Editing a nanobody against a DUF4377 domain-containing protein

The target is a DUF4377 domain-containing protein from Flavobacteriaceae.

Target sequence: MKNAILLLLAALIFSCSATDESITSEEVDLAVDHYKTTSAYNGTAFVIYENGSLGDENARVYGQIDNFNFEPGYTYSLRATKTTTENAGTNTKTIRYKATSMDSRQAVRPDAEFRIPMIKFINGRGMATFIRRQADSTFILGNEIPFKCNYFCPDLDRAIEQKNEVTGIFKHGPDGSYLLMSLLD

Starting nanobody, numbered sequentially along the chain: EVQLVESGGGLVQPGGSLRLSCTTSTSIRSFIATGWYRQAPGKQRELVASISLFGATKYADSMKGRFTISRDNARNTVFLEMNNLTTEDTAVYYCNARMEGPLDGYLYYWGQGTQVTVSS

Backbone model:
Amino acid sequence: MKNAILLLLAALIFSCSATDESITSEEVDLAVDHYKTTSAYNGTAFVIYENGSLGDENARVYGQIDNFNFEPGYTYSLRATKTTTENAGTNTKTIRYKATSMDSRQAVRPDAEFRIPMIKFINGRGMATFIRRQADSTFILGNEIPFKCNYFCPDLDRAIEQKNEVTGIFKHGPDGSYLLMSLLD
Amino acid sequence: EVQLVESGGGLVQPGGSLRLSCTTSTSIRSFIATGWYRQAPGKQRELVASISLFGATKYADSMKGRFTISRDNARNTVFLEMNNLTTEDTAVYYCNARMEGPLDGYLYYWGQGTQVTVSS
């Protein structure tokens, strides 16, 4: 009798834990921008647009894409599987993309400019820094992408020390690097 | 926990104006985009306007020119100015915000809504 009661209790505990997650999948079209931005959770992230026009800042999301060979300086049109995991117990939703085909890519102008927050407020963490100095004239973004700081190297050091919010305007540099062209307040 | 609190709704005559406010409990710069949706009785919730982190605006076609979205980062507030209102603008207006989540995903937040009634 005692062993049968213990087995029943173990089964109930396991069963409750298994029902808090739901997983759904769908096929989506993605447009992927020509640069990566900073991510609070993954260092860097792709700039992604679902089922919509590239460049709509109100539709963009930041995320990762599995099975995708990204080359900076190109915009991409992809077909992807979107997997949504919802956890009712924690009220969270996680979205993952896996590329199933690359439909096209298009080179951007060499002088295309793009904006990346380098020091930004993160809910639950406060002001957070996503850059660090790598050498006299270079920093690294999200522990992944080197960039030349040009005339702004001392400004970046000061912003890091003071935890000031800063966004940079960049261009593409050689070998997948970036060039910092100006700072936004 | 993130909270969005709307205010500024009410009863207004056709042709009138209202300004809605949505105040966020965290820095508004935490959000990739913020905006307004509305839902009339028996209809689906629809986009009215949104504004991105960097200030780009988007409007539903029927609201363009009558409605203006803006934000005040220092006060953590997003506004919707509504002009030339008609009875078809009667709805509950909801503030919405989207941010990168603490997990490999993203989050949407909704306010509780504010009623706008356009009636003679």

All structures and effects here were computed, not measured, by comparing predicted interfaces.

The first mutant, A56S/R98M, had much lower predicted affinity than the starting design. Ala56 in CDR2 had rested against the target's Glu57, with a backbone hydrogen bond to Asn58, while Arg98 in CDR3 had bonded to the target backbone at Asn58 and Arg60. Methionine cannot donate those bonds, but the mutant could not be placed reliably, and neither edit could be blamed alone.

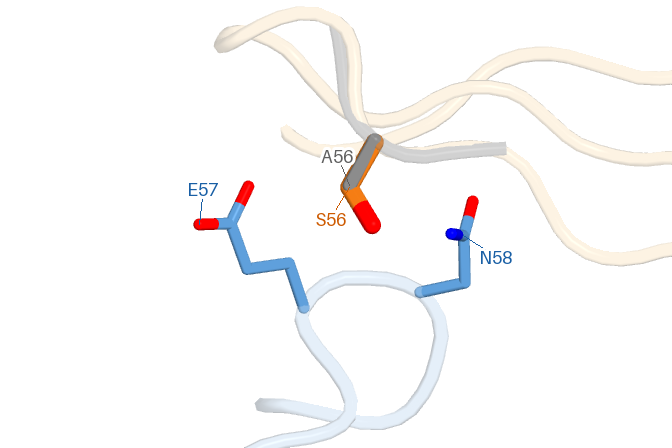
A56S overlaid on the earlier pose near Glu57 and Asn58, with the old side chain gray, the new one orange and target residues blue. Each close-up shows one of several predicted models, with close polar atoms joined by dashes; the discussion ignores those that don't recur across predictions.

S50T in CDR2 lowered predicted affinity. Threonine kept the serine's hydrogen bond to the target's Asn58 and added packing against it. The extra methyl group may have been an awkward fit, though the contacts showed no obvious cost.

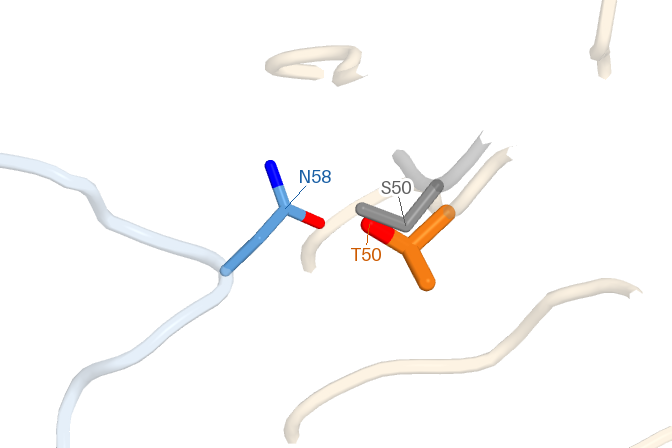
S50T beside the target's Asn58.

With F54E, predicted affinity fell sharply. This CDR2 phenylalanine had lain against the target's Glu57, Arg115, Pro117 and Thr167, and no trustworthy pose emerged with glutamate. A flexible, charged side chain was probably a poor substitute for a broad, nonpolar ring.

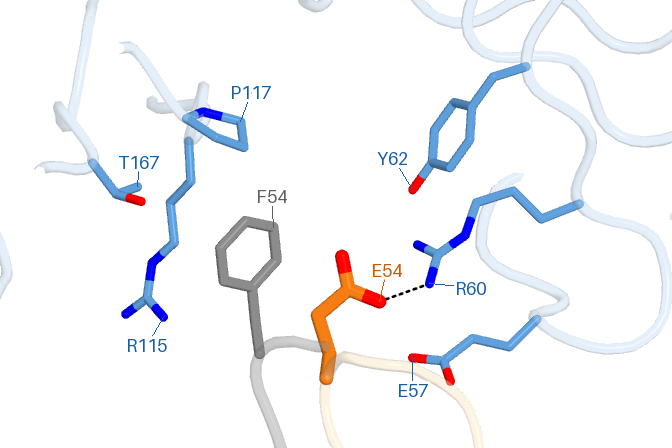
F54E among the target's Glu57, Arg115, Pro117 and Thr167.

G101L/G105A in CDR3 also gave far lower predicted affinity. Gly101 had only grazed the target's Tyr41, and Gly105 the strand from Lys93 to Ile95. The mutant's placement was uncertain, but the loop may have needed glycine's small size or backbone freedom at one or both sites.

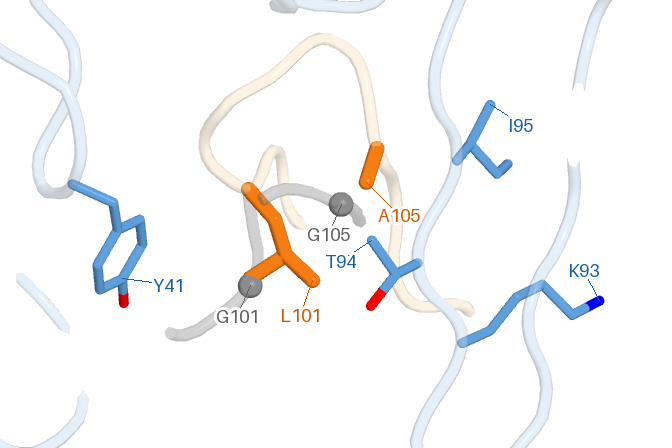
G101L/G105A overlaid on the earlier pose near the target's Tyr41 and Lys93 to Ile95.

For F54G/G105T, predicted affinity was much lower, again without a reliable pose. One edit removed the ring that covered the target's Pro117 and its neighbours, and the other put a branched side chain close to the target's Thr94. Either could have been responsible.

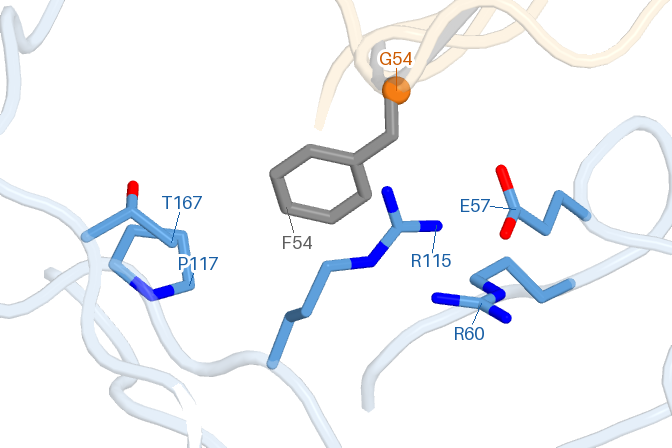
F54G overlaid on the earlier pose near the target's Arg115, Pro117 and Thr167.

D104N in CDR3 raised predicted affinity and became the current lead. Aspartate had hydrogen-bonded to the target's Asn42. Asparagine instead settled against target residues Gly63, Ile95 and Tyr97 and bonded to the backbone of Gln64 and Ile95. A neutral amide can both donate and accept hydrogen bonds and is easier to bury than a charge, which probably suited these strands. Elsewhere, the binder's Val2, Arg29 and Glu100 picked up contacts.

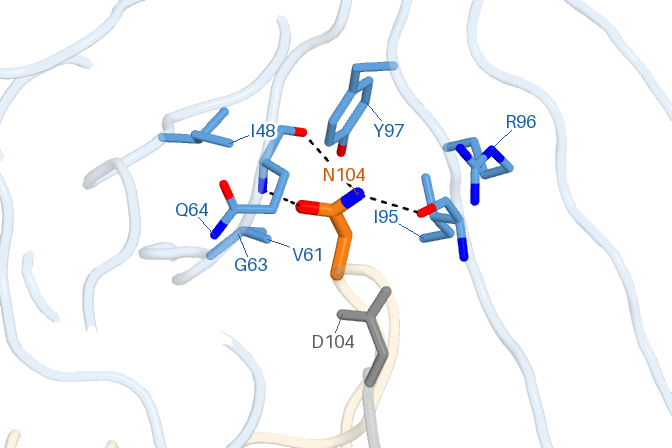
D104N near the target's Gly63, Gln64, Ile95 and Tyr97, with the old binder overlaid on the new pose.

F54N/M99S left predicted affinity far below that of the current lead. Phe54 had packed against the target's Arg115, Pro117 and Thr167, and Met99 in CDR3 against its Asn123. Both replacements were smaller and more polar, so lost packing was a plausible cause, though there was no dependable pose to check.

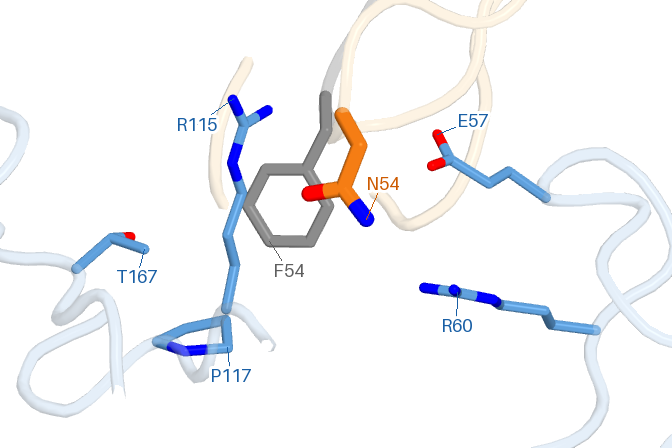
F54N overlaid on the earlier pose near the target's Arg115, Pro117 and Thr167.

A33V/L53F brought a large rise in predicted affinity and joined D104N in the current lead. Ala33 in CDR1 had hardly reached the target's Asn58, and valine packed against it. Likewise, Leu53 in CDR2 had only brushed the target's Pro117, whereas phenylalanine lay against both Pro117 and Lys120. The larger nonpolar side chains seemed to fill spare room, although their shares of the gain could not be separated. Nearby, the binder's Thr26 shifted from the target's Phe121 to Asn123.

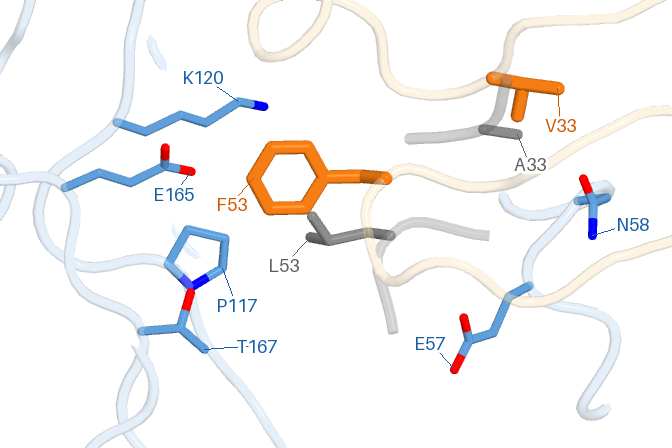
A33V/L53F with the target's Asn58, Pro117 and Lys120.

Y108L in CDR3 left predicted affinity about the same and was not kept. Tyrosine had hydrogen-bonded to the target's Glu86, paired with the backbone of Asn91 and packed along Asn91 to Lys93. Leucine made no lasting contact. New contacts from the binder's Arg98 and Tyr106 may have compensated, or the tyrosine contributed less than its contacts suggested.

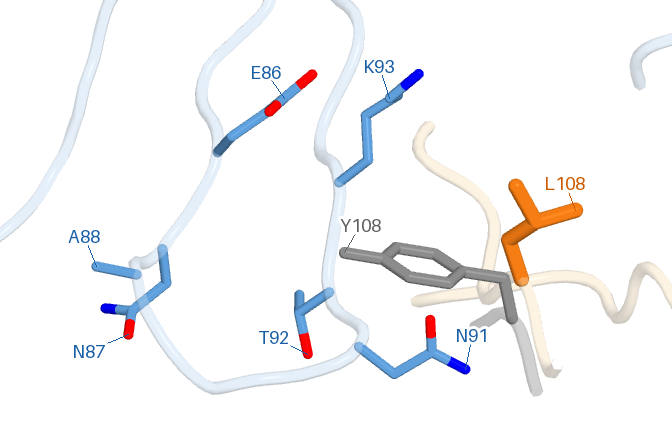
Y108L near the target's Glu86 and Asn91 to Lys93.

Predicted affinity dropped with R29W in CDR1. Arginine had formed a salt bridge with the target's Glu165. Tryptophan still packed there and offered a hydrogen bond, but the charge pairing was gone, a likely reason for the drop. The binder's Ser30, Phe53 and Lys58 also lost some packing.

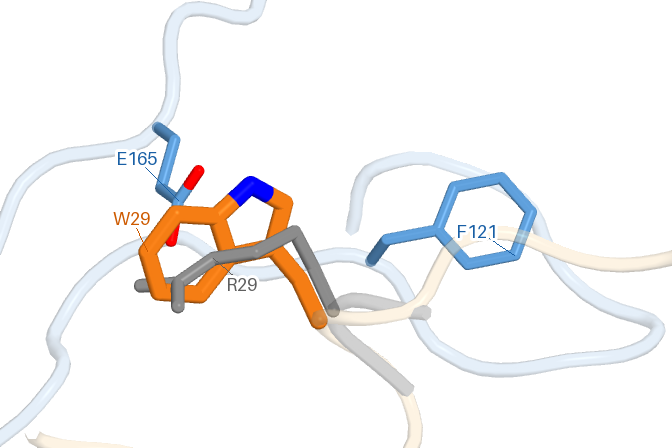
R29W beside the target's Glu165 and Phe121.

S30D, next door in CDR1, made predicted affinity much lower. Serine had rested on the target's Phe121, while aspartate also touched Ile122 and Asn123 and hydrogen-bonded to the latter. These added contacts did not explain the result. One possibility was the cost of pulling a negative charge out of water beside nonpolar residues.

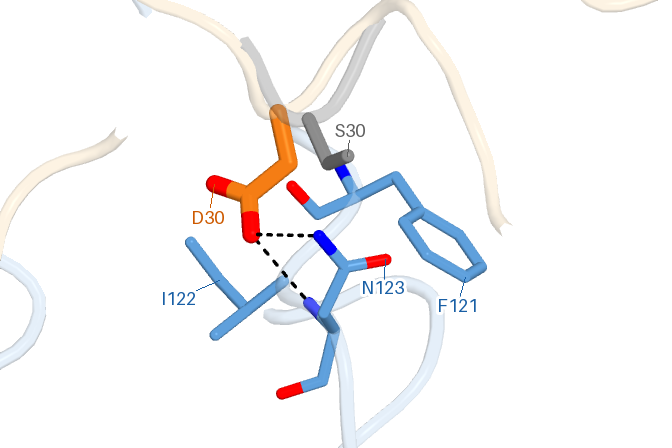
S30D against the target's Phe121, Ile122 and Asn123.

R29F/E100A cut predicted affinity steeply and yielded no credible pose. It removed the charge that had paired with the target's Glu165. It also removed the CDR3 glutamate that had bonded to the target's Ser39 and the backbone of Ala40 while packing against Tyr41. Neither new side chain could make such polar contacts, so both losses may have mattered.

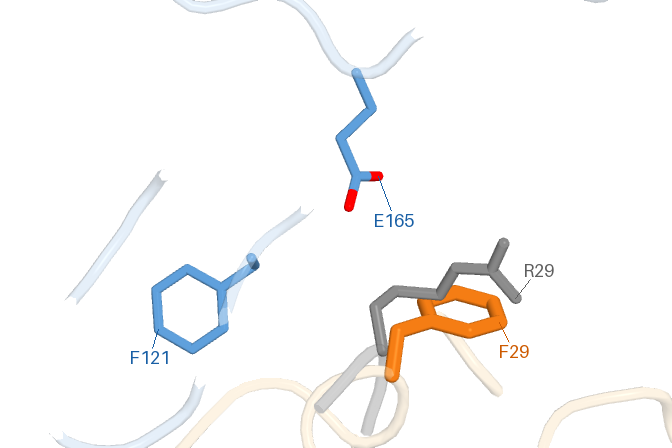
R29F beside the target's Glu165 and Phe121.

S52H in CDR2 came out with lower predicted affinity. Histidine kept the backbone bond to the target's Asn58, but traded serine's hydrogen bond to Glu57 for one to Tyr62. The binder's Tyr106 also lost its side-chain hold on the target's Lys93, suggesting that the bulkier residue had nudged the fit.

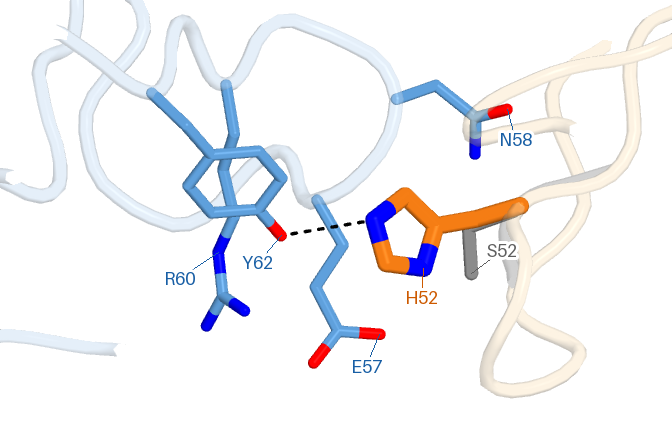
S52H among the target's Glu57, Asn58 and Tyr62.

P102F/L103I in CDR3 made no real difference to predicted affinity, and the current lead stayed. Phenylalanine packed on the target's Tyr41 as proline had. Isoleucine gave up leucine's contact with the target's Thr94, while its backbone bonded to Asn42. This stretch appeared to tolerate nonpolar swaps, unless the effects cancelled.

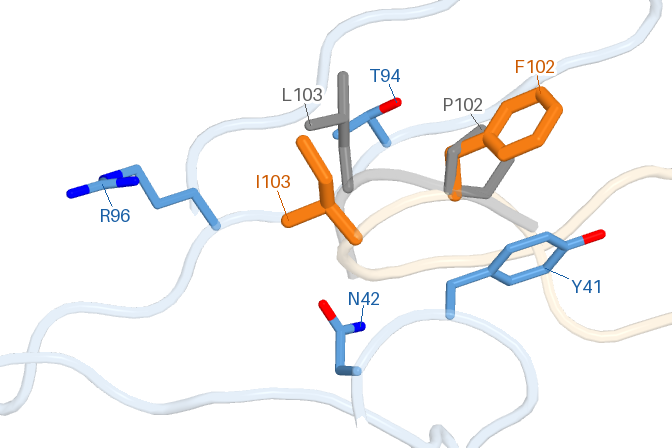
P102F/L103I near the target's Tyr41, Asn42 and Thr94.

Under F54R, predicted affinity was far lower. Arginine formed a salt bridge with the target's Glu57, but lost the ring's packing on Pro117 and Thr167 and brought a positive charge near Arg60. The binder's Phe53 also slipped off the target's Lys120. Since glutamate had fared badly here too, lost ring packing was the simplest shared explanation.

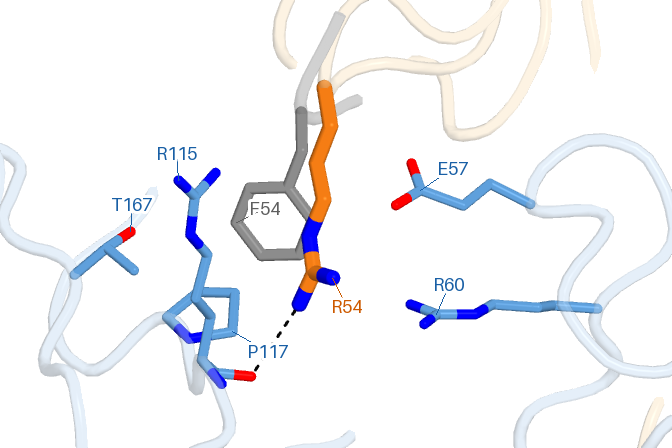
F54R among the target's Glu57, Arg60, Arg115, Pro117 and Thr167.

S52I/E100P produced a steep fall in predicted affinity, with no convincing pose. Isoleucine lacked the hydroxyl that had bonded to the target's Glu57. Proline could not replace glutamate's bonds to the target's Ser39 and Ala40, and may also have constrained CDR3. The two effects could not be told apart.

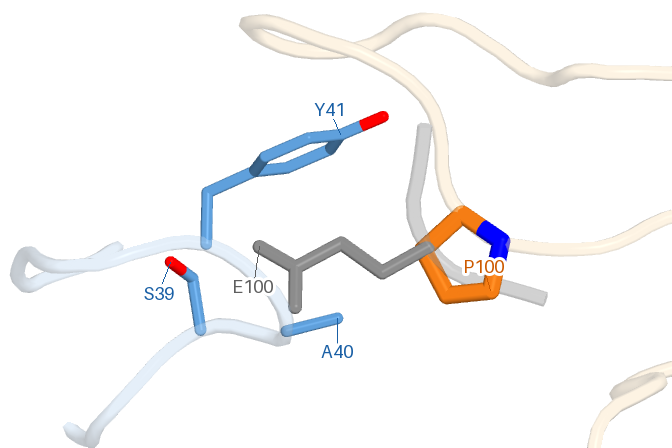
E100P beside the target's Ser39, Ala40 and Tyr41.

E100T alone was enough to make predicted affinity much lower. The mutant could not be positioned with confidence, but threonine, though polar, is shorter than glutamate and uncharged. Together with the alanine and proline mutants, this suggested that the target's Ser39 to Tyr41 loop called for glutamate's reach and carboxylate.

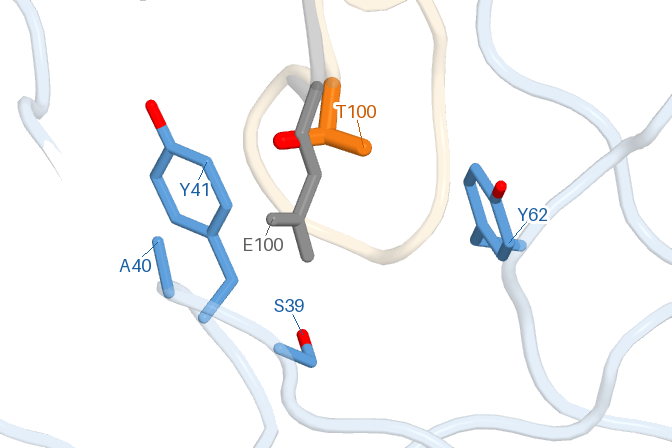
E100T overlaid on the earlier pose near the target's Ser39, Ala40 and Tyr41.

The best design overall was A33V/L53F/D104N, with a confidently modelled interface and much higher predicted affinity than the start.

Final sequence: EVQLVESGGGLVQPGGSLRLSCTTSTSIRSFIVTGWYRQAPGKQRELVASISFFGATKYADSMKGRFTISRDNARNTVFLEMNNLTTEDTAVYYCNARMEGPLNGYLYYWGQGTQVTVSS

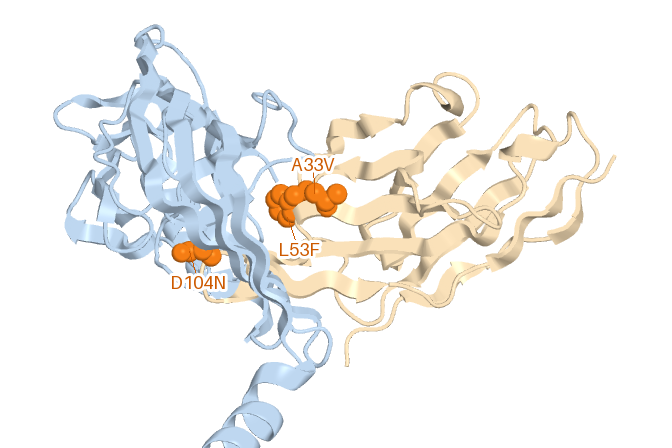
The final complex, with the target pale blue, the binder pale orange and the changed side chains as orange spheres.

For this target, the predictions favored a binder with Phe54 against the target's Pro117 patch, and the larger nonpolar pair Val33 and Phe53 reaching Asn58, Pro117 and Lys120. They also favored specific polar partners: Glu100 for the target's Ser39 and Ala40, a positive Arg29 for its Glu165, and a neutral Asn104 for the backbone of Gln64 and Ile95. Small serines were preferred at binder positions 50 and 52, beside the target's Glu57 and Asn58.

The predictions argued against charge at binder position 54, aspartate at 30, extra bulk at 50 or 52 and shortening Glu100. Gly101, Gly105, Ala56, Arg98 and Met99 looked safer left alone, though they were changed only in paired edits. Positions 102, 103 and 108 appeared more forgiving. Added contacts alone were a poor guide, since several mutants gained them and still had lower predicted affinity.